# How a Three-Helix Minibinder Meets a Bacterial Acetyltransferase

Target, a bacterial acetyltransferase (possibly one domain of it): MFMKDKRSGNLIRVDELSKLASPHETSVAGHRQAGEEEQDREAFDKSDLTFPSGEALPRCWVDASYQLRQRTG

Starting binder, a 72-residue minibinder: MSIKELFKEVQENLDEASAKVAAAGNEIYTHIFSRLAERFAELKASDGDSDEFYEEVYMLLASLRQLLEEIN

Modelled complex:
Amino acid sequence: MFMKDKRSGNLIRVDELSKLASPHETSVAGHRQAGEEEQDREAFDKSDLTFPSGEALPRCWVDASYQLRQRTG
Amino acid sequence: MSIKELFKEVQENLDEASAKVAAAGNEIYTHIFSRLAERFAELKASDGDSDEFYEEVYMLLASLRQLLEEIN
């Protein structure tokens, strides 16, 4: 799955979707796409990532204190 | 591969991922799946035919295959 590094505009192929979408992970491993060349595995801070459109990551992917508390039920 | 064949491939992977995500009951994978399904609907509605459009559809297909791999 591809994200964008908002600093460079490069696409990042993310290694693990479960870490990308987990609020308990502040970073995720991936591979920067520089031109037609995929770079070596690197750690990316989620605060530097957006969707390729430029849309910010959902807060529930980046903020462990953000409450979508389970409703009592 | 034609756009028709590519969309068929994407739809098949979406259907499989939908079933696996529902069976897994994992909120994280459910959010990822919902986003990928939404993206496919957007791409279909755009009726594109550029190289960039094809690349976006291929990236979507790769993301679906990655999701299927991670659930298993």
């Amino acid at each position: 799955m591809f994200m964008k590094d908002k600093r460079s505009g490069n696409l990042i192929r993310v290694d693990e979707l479960s870490k990308l979408a987990s609020p308990h992970e502040t970073s995720v491993a991936g591979h920067r796409q520089a031109g037609e060349e995929e770079q070596d595995r690197e750690a990316f801070d989620k605060s530097d990532l957006t969707f390729p459109s430029g849309e910010a990551l959902p807060r529930c992917w980046v903020d462990a204190s953000y409450q979508l508390r389970q409703r009592t039920g | 591969m034609s756009i028709k064949e590519l969309f068929k491939e994407v739809q098949e992977n979406l259907d499989e991922a939908s079933a696996k995500v529902a069976a897994a009951g994992n909120e994280i994978y459910t959010h990822i799946f919902s986003r990928l399904a939404e993206r496919f609907a957007e791409l279909k509605a755009s009726d594109g035919d550029s190289d960039e459009f094809y690349e976006e559809v291929y990236m979507l297909l790769a993301s679906l295959r990655q999701l299927l791999e991670e659930i298993n």

The structures and binding effects described here are all computed; none has been measured.

The site on the target is mostly greasy, with polar edges. Its helices offer L17, S18, L20, A21, C60, W61 and Q67, its strands M1, F2, L11 and V14, and its loops D15, E16, S22, P23, F51, P52, S53 and E55.

The binder, which is the first template, covers this site with two helices. From helix 2, I28 and Y29 sit near the target's S18, I32 fits among L17, A21 and W61, and R35 lies on F51 while forming a salt bridge with E55. From helix 3, M59 meets the target's F2, S63 meets M1, and Q66, L67 and E70 gather around L17. Q66 and E70 also hydrogen-bond to the target's backbone.

## Helix 3 along the target's L17 and F2

The first variant carries L67F. In the template, the binder's L67 rests on the target's L17, one greasy side chain against another. After the L67F mutation, does binding to the target go down?

Prediction: Yes, it is expected to go down, and by a lot. F67 still touches the target's L17, but nearby the binder's Y29 loses S18 and E70 loses E16. The bulkier aromatic ring may disturb its neighbors. The template stays as it was.

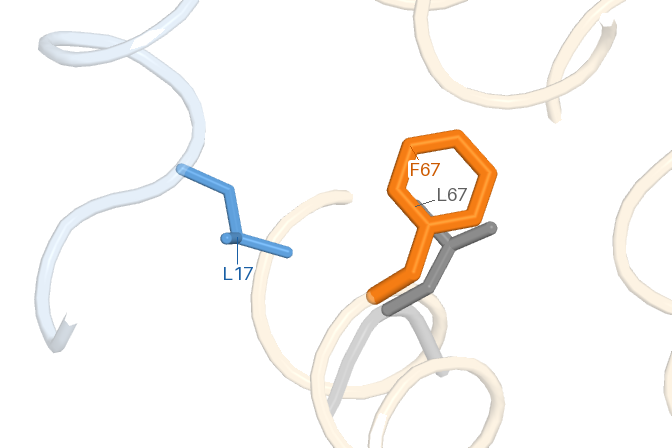
Close-up of L67F beside the target's L17, with the old side chain in gray, the new one in orange and the target's residue in blue. Only one of the repeated predictions is pictured each time, with dashes for its possible hydrogen bonds; the text goes by what most predictions agree on, which may be fewer bonds.

Next comes E70K, near the end of helix 3. The binder's E70 lies against the target's E16 and L17, and its side chain hydrogen-bonds to the backbone of L17 and S18. Does E70K reduce the binder's affinity for the target?

Prediction: Yes, the modelled affinity is greatly reduced. The model finds no dependable placement for K70, so its contacts cannot be read. Opposite charge near the target's acidic E16 might have seemed helpful; losing the glutamate's hydrogen bonds is a plausible reason that it isn't enough. The template is unchanged.

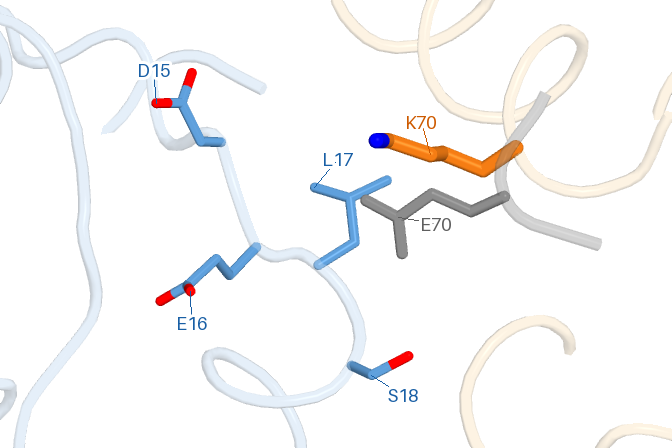
Close-up of E70K, with the target's D15, E16, L17 and S18.

Another variant pairs I28V with E70F. The binder's I28, on helix 2, touches the target's S18, A21 and S22; E70 has the contacts just described. Explain what the pair does to the binding of the binder.

Prediction: It severely impairs the computed binding. Neither V28 nor F70 can be placed reliably. Phenylalanine cannot replace the glutamate's side-chain hydrogen bonds, which may contribute, but the two mutations were made together and their shares can't be separated. The template is kept.

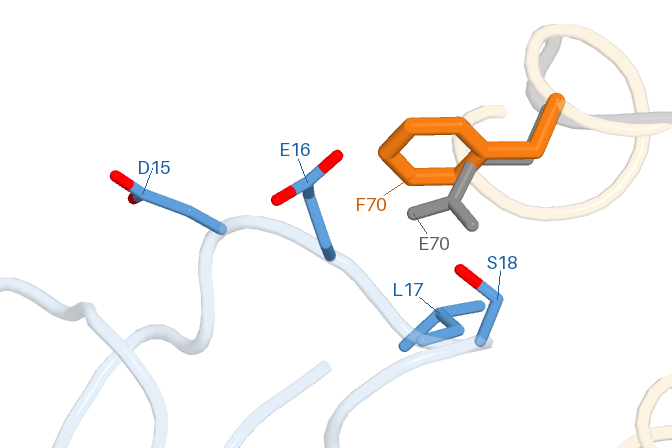
Close-up of E70F, laid onto the earlier design's pose, with the target's D15, E16, L17 and S18.

M59K moves to the other end of the helix 3 contact surface, where the binder's M59 covers the target's F2. If this variant were made, would it lose grip on the target?

Prediction: Yes, its grip is expected to loosen drastically. K59 has no trustworthy position in the model. A likely reason is that a charged lysine is a poor partner for the greasy F2. The template still has M59.

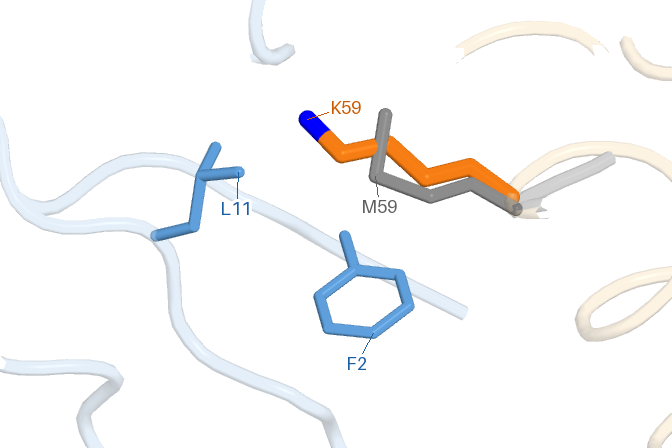
Close-up of M59K, laid onto the earlier design's pose, with the target's F2 and L11.

E70V returns to the glutamate that holds the backbone of the target's L17 and S18, this time as a single mutation to a small greasy residue. Would one anticipate the E70V variant to bind the target less well than the template?

Prediction: Yes, far weaker binding is anticipated. The model gives V70 no reliable contacts. Valine's side chain cannot hydrogen-bond, so the likely loss is the same as before. E70 remains in the template.

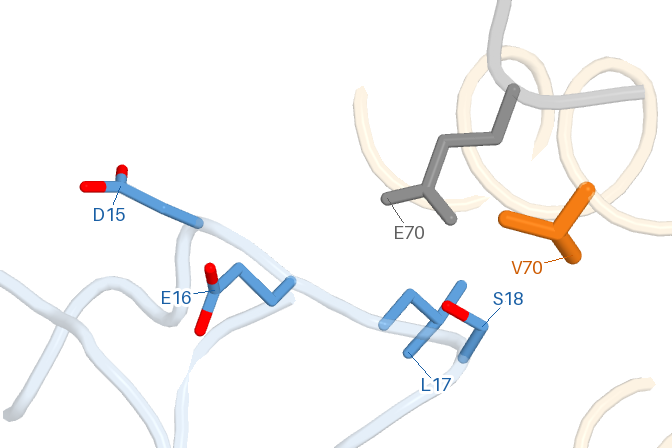
Close-up of E70V, with the target's D15, E16, L17 and S18.

## Helix 2 beside the target's A21, C60 and W61

This variant combines H31I and I32W. The binder's H31 only grazes the target's C60 and W61, whereas I32 is well fitted against L17, A21 and W61. With both mutations in place, does binding go down?

Prediction: Yes, it is expected to fall sharply. Neither new side chain settles into a believable position. Tryptophan is much larger than isoleucine and may not fit the space at 32, though the pair leaves open which mutation does the harm. The template does not change.

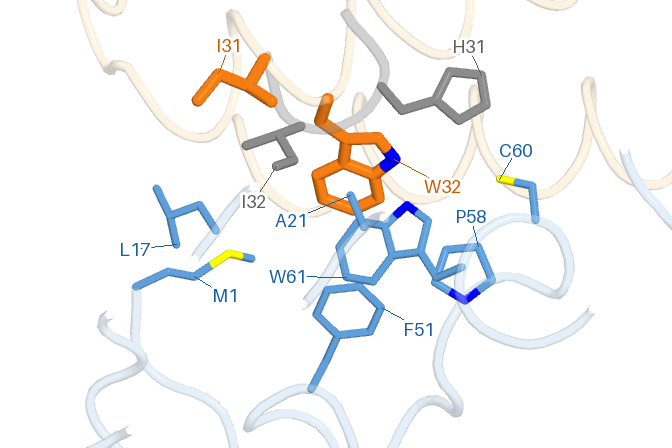
Close-up of H31I and I32W, with the target's M1, L17, A21, F51, P58, C60 and W61.

H31R changes position 31 alone, starting from the same light touch on the target's C60 and W61. Does H31R reduce the binder's affinity for the target?

Prediction: No, it raises the modelled affinity, by a clear margin. R31 now lies against the target's C60 and W61, and its side chain hydrogen-bonds to the backbone of A21 and C60. The longer, charged side chain probably reaches polar groups that histidine did not. H31R joins the template.

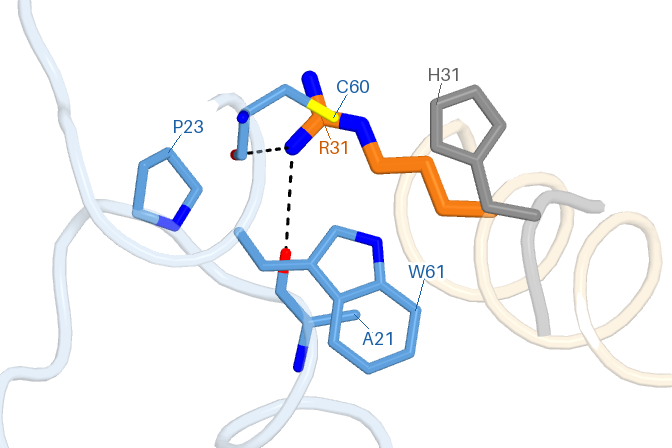
Close-up of H31R, with the target's A21, P23, C60 and W61.

## Across helices 2 and 3 to the target's M1 and F51

Here E27Q and S63A are made together. The binder's E27, on helix 2, has no lasting contact with the target; S63, on helix 3, touches M1. Explain what the pair does to the binding of the binder.

Prediction: It strongly impairs the computed binding. Both new residues lack a dependable placement, so the contacts don't explain the result, and neither mutation can be blamed on its own. The template keeps E27 and S63.

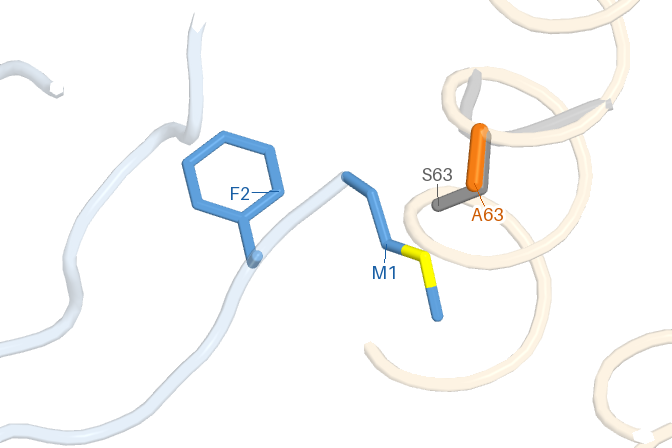
Close-up of S63A, laid onto the earlier design's pose, with the target's M1 and F2.

The next pair is R35Y and S63D. In the current template, the binder's R35 lies on the target's F51 and W61 and forms a salt bridge with E55, while S63 touches M1. If this variant were made, would it lose grip on the target?

Prediction: No, its grip is expected to tighten clearly. Y35 gives up the salt bridge but spreads over the target's M1, F51 and W61. D63 stays on M1 and adds a side-chain hydrogen bond to the backbone of F2. The binder's R31 also gains A21, while E70 loses E16. An aromatic ring suits this greasy patch, though the gain belongs to the pair. Both mutations enter the template.

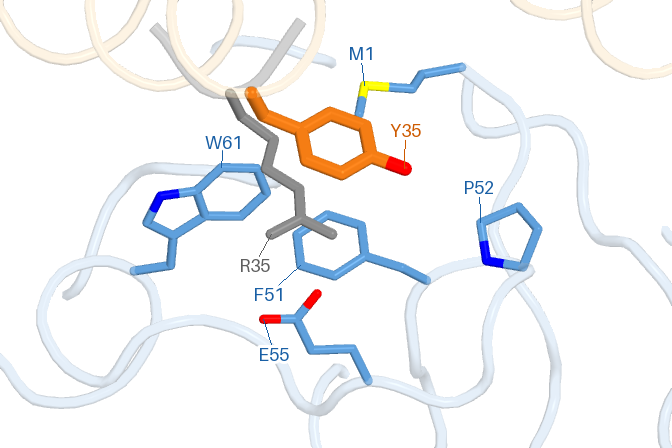
Close-up of R35Y, with the target's M1, F51, P52, E55 and W61.

I32L is a subtle change at the center of helix 2's contact surface, where the binder's I32 now touches the target's M1, L17, A21 and W61. Would one anticipate the I32L variant to bind less well than the template?

Prediction: Yes, weaker binding is anticipated, though the drop is not among the largest. L32 keeps all four contacts, but the binder's E70 loses its hydrogen bond to the backbone of L17. Leucine has the same size and greasiness with a different shape, so a poorer fit is possible; the contacts explain little more. I32 stays.

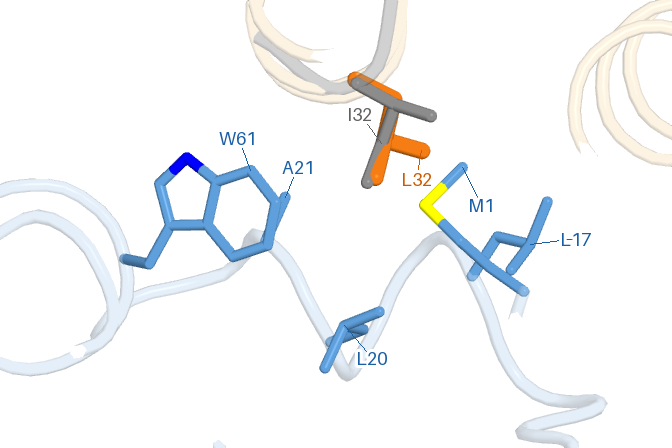
Close-up of I32L, with the target's M1, L17, L20, A21 and W61.

Y58W falls on helix 3, next to M59, but the binder's Y58 has no lasting contact with the target. After this mutation, does binding go down?

Prediction: No, it is expected to stay about level. W58 makes no steady contact either, which fits the small effect. The template keeps Y58.

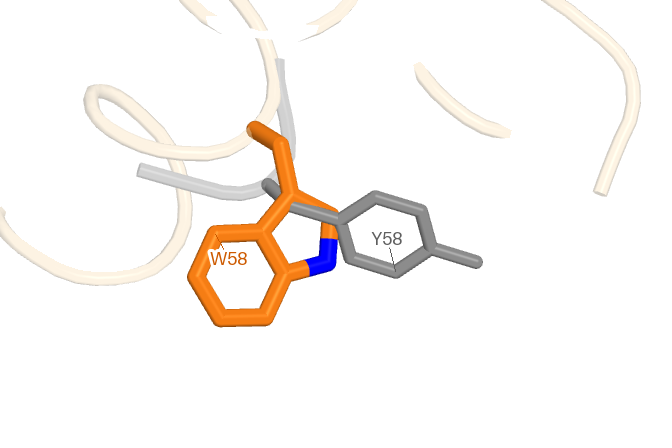
Close-up of Y58W, where no target residue is close enough to be drawn.

R39Y and L67I come as a pair. The binder's R39, on helix 2, just brushes the target's P52; L67, on helix 3, rests on L17. Does the pair reduce the binder's affinity for the target?

Prediction: Yes, the modelled affinity is greatly reduced. Y39 has no steady contact and I67 only skims L17. The binder's Y29 gains L17, but R31 loses A21 and Y35 loses W61. The weaker contact at 67 may matter, but the pair doesn't isolate it. The template is retained.

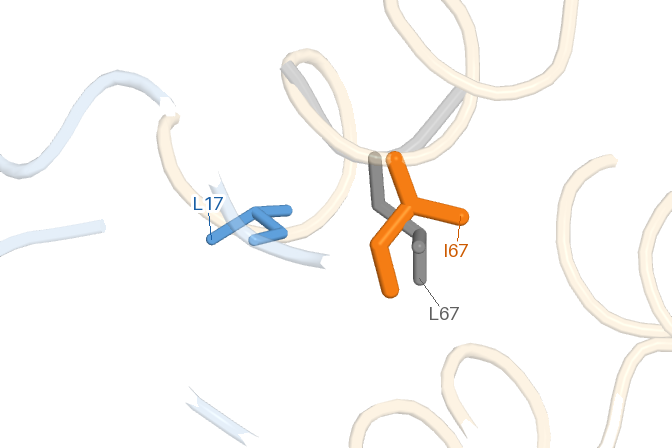
Close-up of L67I, with the target's L17.

## Polar and greasy anchors, side by side

R31L tests the arginine that lies on the target's A21, C60 and W61 and hydrogen-bonds to the backbone of A21 and C60. Explain what R31L does to the binding of the binder.

Prediction: It badly impairs the computed binding. L31 still covers the target's C60 and W61, but the hydrogen bonds and the contact with A21 are gone. Greasy contact alone seems not to make up for the lost polar ones. R31 stays in the template.

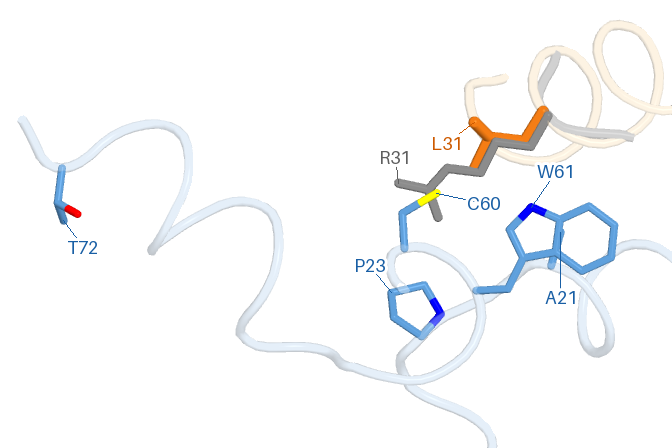
Close-up of R31L, with the target's A21, P23, C60, W61 and T72.

I32M and D63N are made together. The binder's I32 touches the target's M1, L17, A21 and W61; D63 touches M1 and hydrogen-bonds to the backbone of F2. If this variant were made, would it lose grip on the target?

Prediction: Yes, its grip is expected to loosen severely. The model cannot place M32 or N63 with confidence. Methionine is more flexible than isoleucine, and asparagine lacks aspartate's charge; either could matter, and the pair can't say which. The template holds.

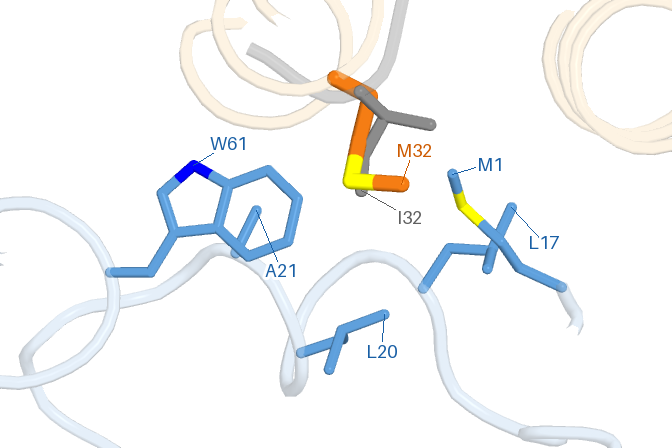
Close-up of I32M, with the target's M1, L17, L20, A21 and W61.

## The later turns of helix 2, then helix 1

E38R and A41G both lie on helix 2, and neither of the binder's original residues has a steady contact with the target. Would one anticipate this variant to bind less well than the template?

Prediction: No; clearly better binding is anticipated. R38 forms a salt bridge with the target's E55, a natural match of opposite charges, where E38 had the same charge as E55. G41 still touches nothing steadily. The binder's M59 also gains L11 and P52. The salt bridge is a likely contributor, but the mutations were not tested apart. Both enter the template.

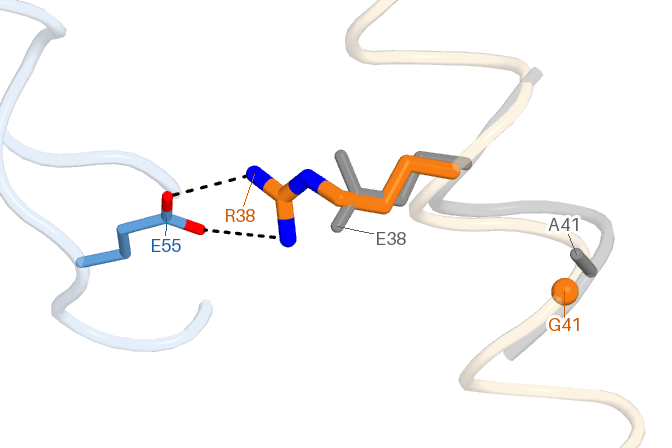
Close-up of E38R and A41G, with the target's E55.

K8A is on helix 1, where the binder's K8 has no steady contact with the target. After this mutation, does binding go down?

Prediction: No, it is expected to hold about level. A8 makes no steady contact either, so little at the interface changes. The template keeps K8.

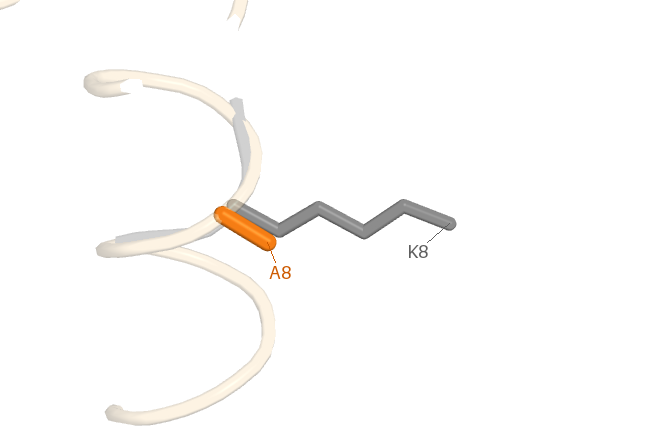
Close-up of K8A, where no target residue is close enough to be drawn.

## The final binder and what this target wants

The best design overall is the template carrying H31R, R35Y, S63D, E38R and A41G. Its predicted binding is far better than the starting binder's.

Final binder: MSIKELFKEVQENLDEASAKVAAAGNEIYTRIFSYLARRFGELKASDGDSDEFYEEVYMLLADLRQLLEEIN

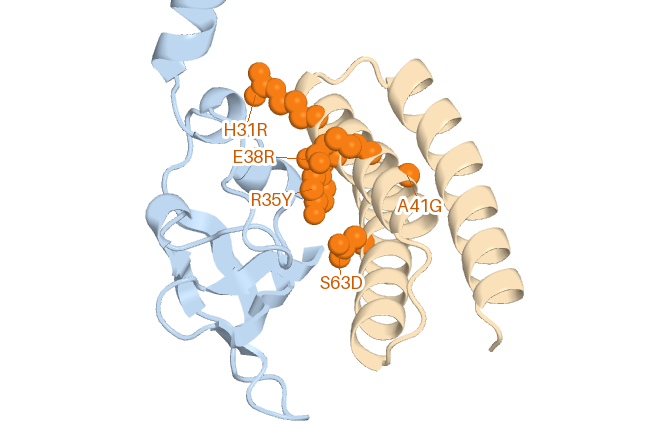
The whole final complex, with the target in pale blue, the binder in pale orange and the side chains that differ from the start as orange spheres.

The predictions favor a greasy core with polar anchors around it. On helix 2, position 32 favors isoleucine against the target's M1, L17, A21 and W61; even leucine is expected to cost binding. On helix 3, position 67 favors leucine against L17, with phenylalanine predicted to be much worse, and position 59 favors a greasy methionine over a charged lysine.

The anchors need side chains that can reach the target's backbone. Position 31 favors arginine: histidine is predicted to be weaker, and leucine much weaker. Position 70 favors glutamate, since lysine and valine each fail badly in the model on their own. Aspartate at 63 looks useful for reaching the backbone of F2, and tyrosine at 35 for covering M1, F51 and W61, but these two arrived together. Arginine at 38 suits the target's acidic E55, with the doubt that A41G came along with it.

I28 and Q66 also touch the target in the final model, but I28 was changed only alongside E70, and Q66 never was. Positions 8 and 58, which lack steady contacts, look tolerant of the one change tried at each. What the predictions advise against is swapping a backbone-anchoring side chain for a greasy one, putting charge against F2, or reshaping the residues that fill the space around L17.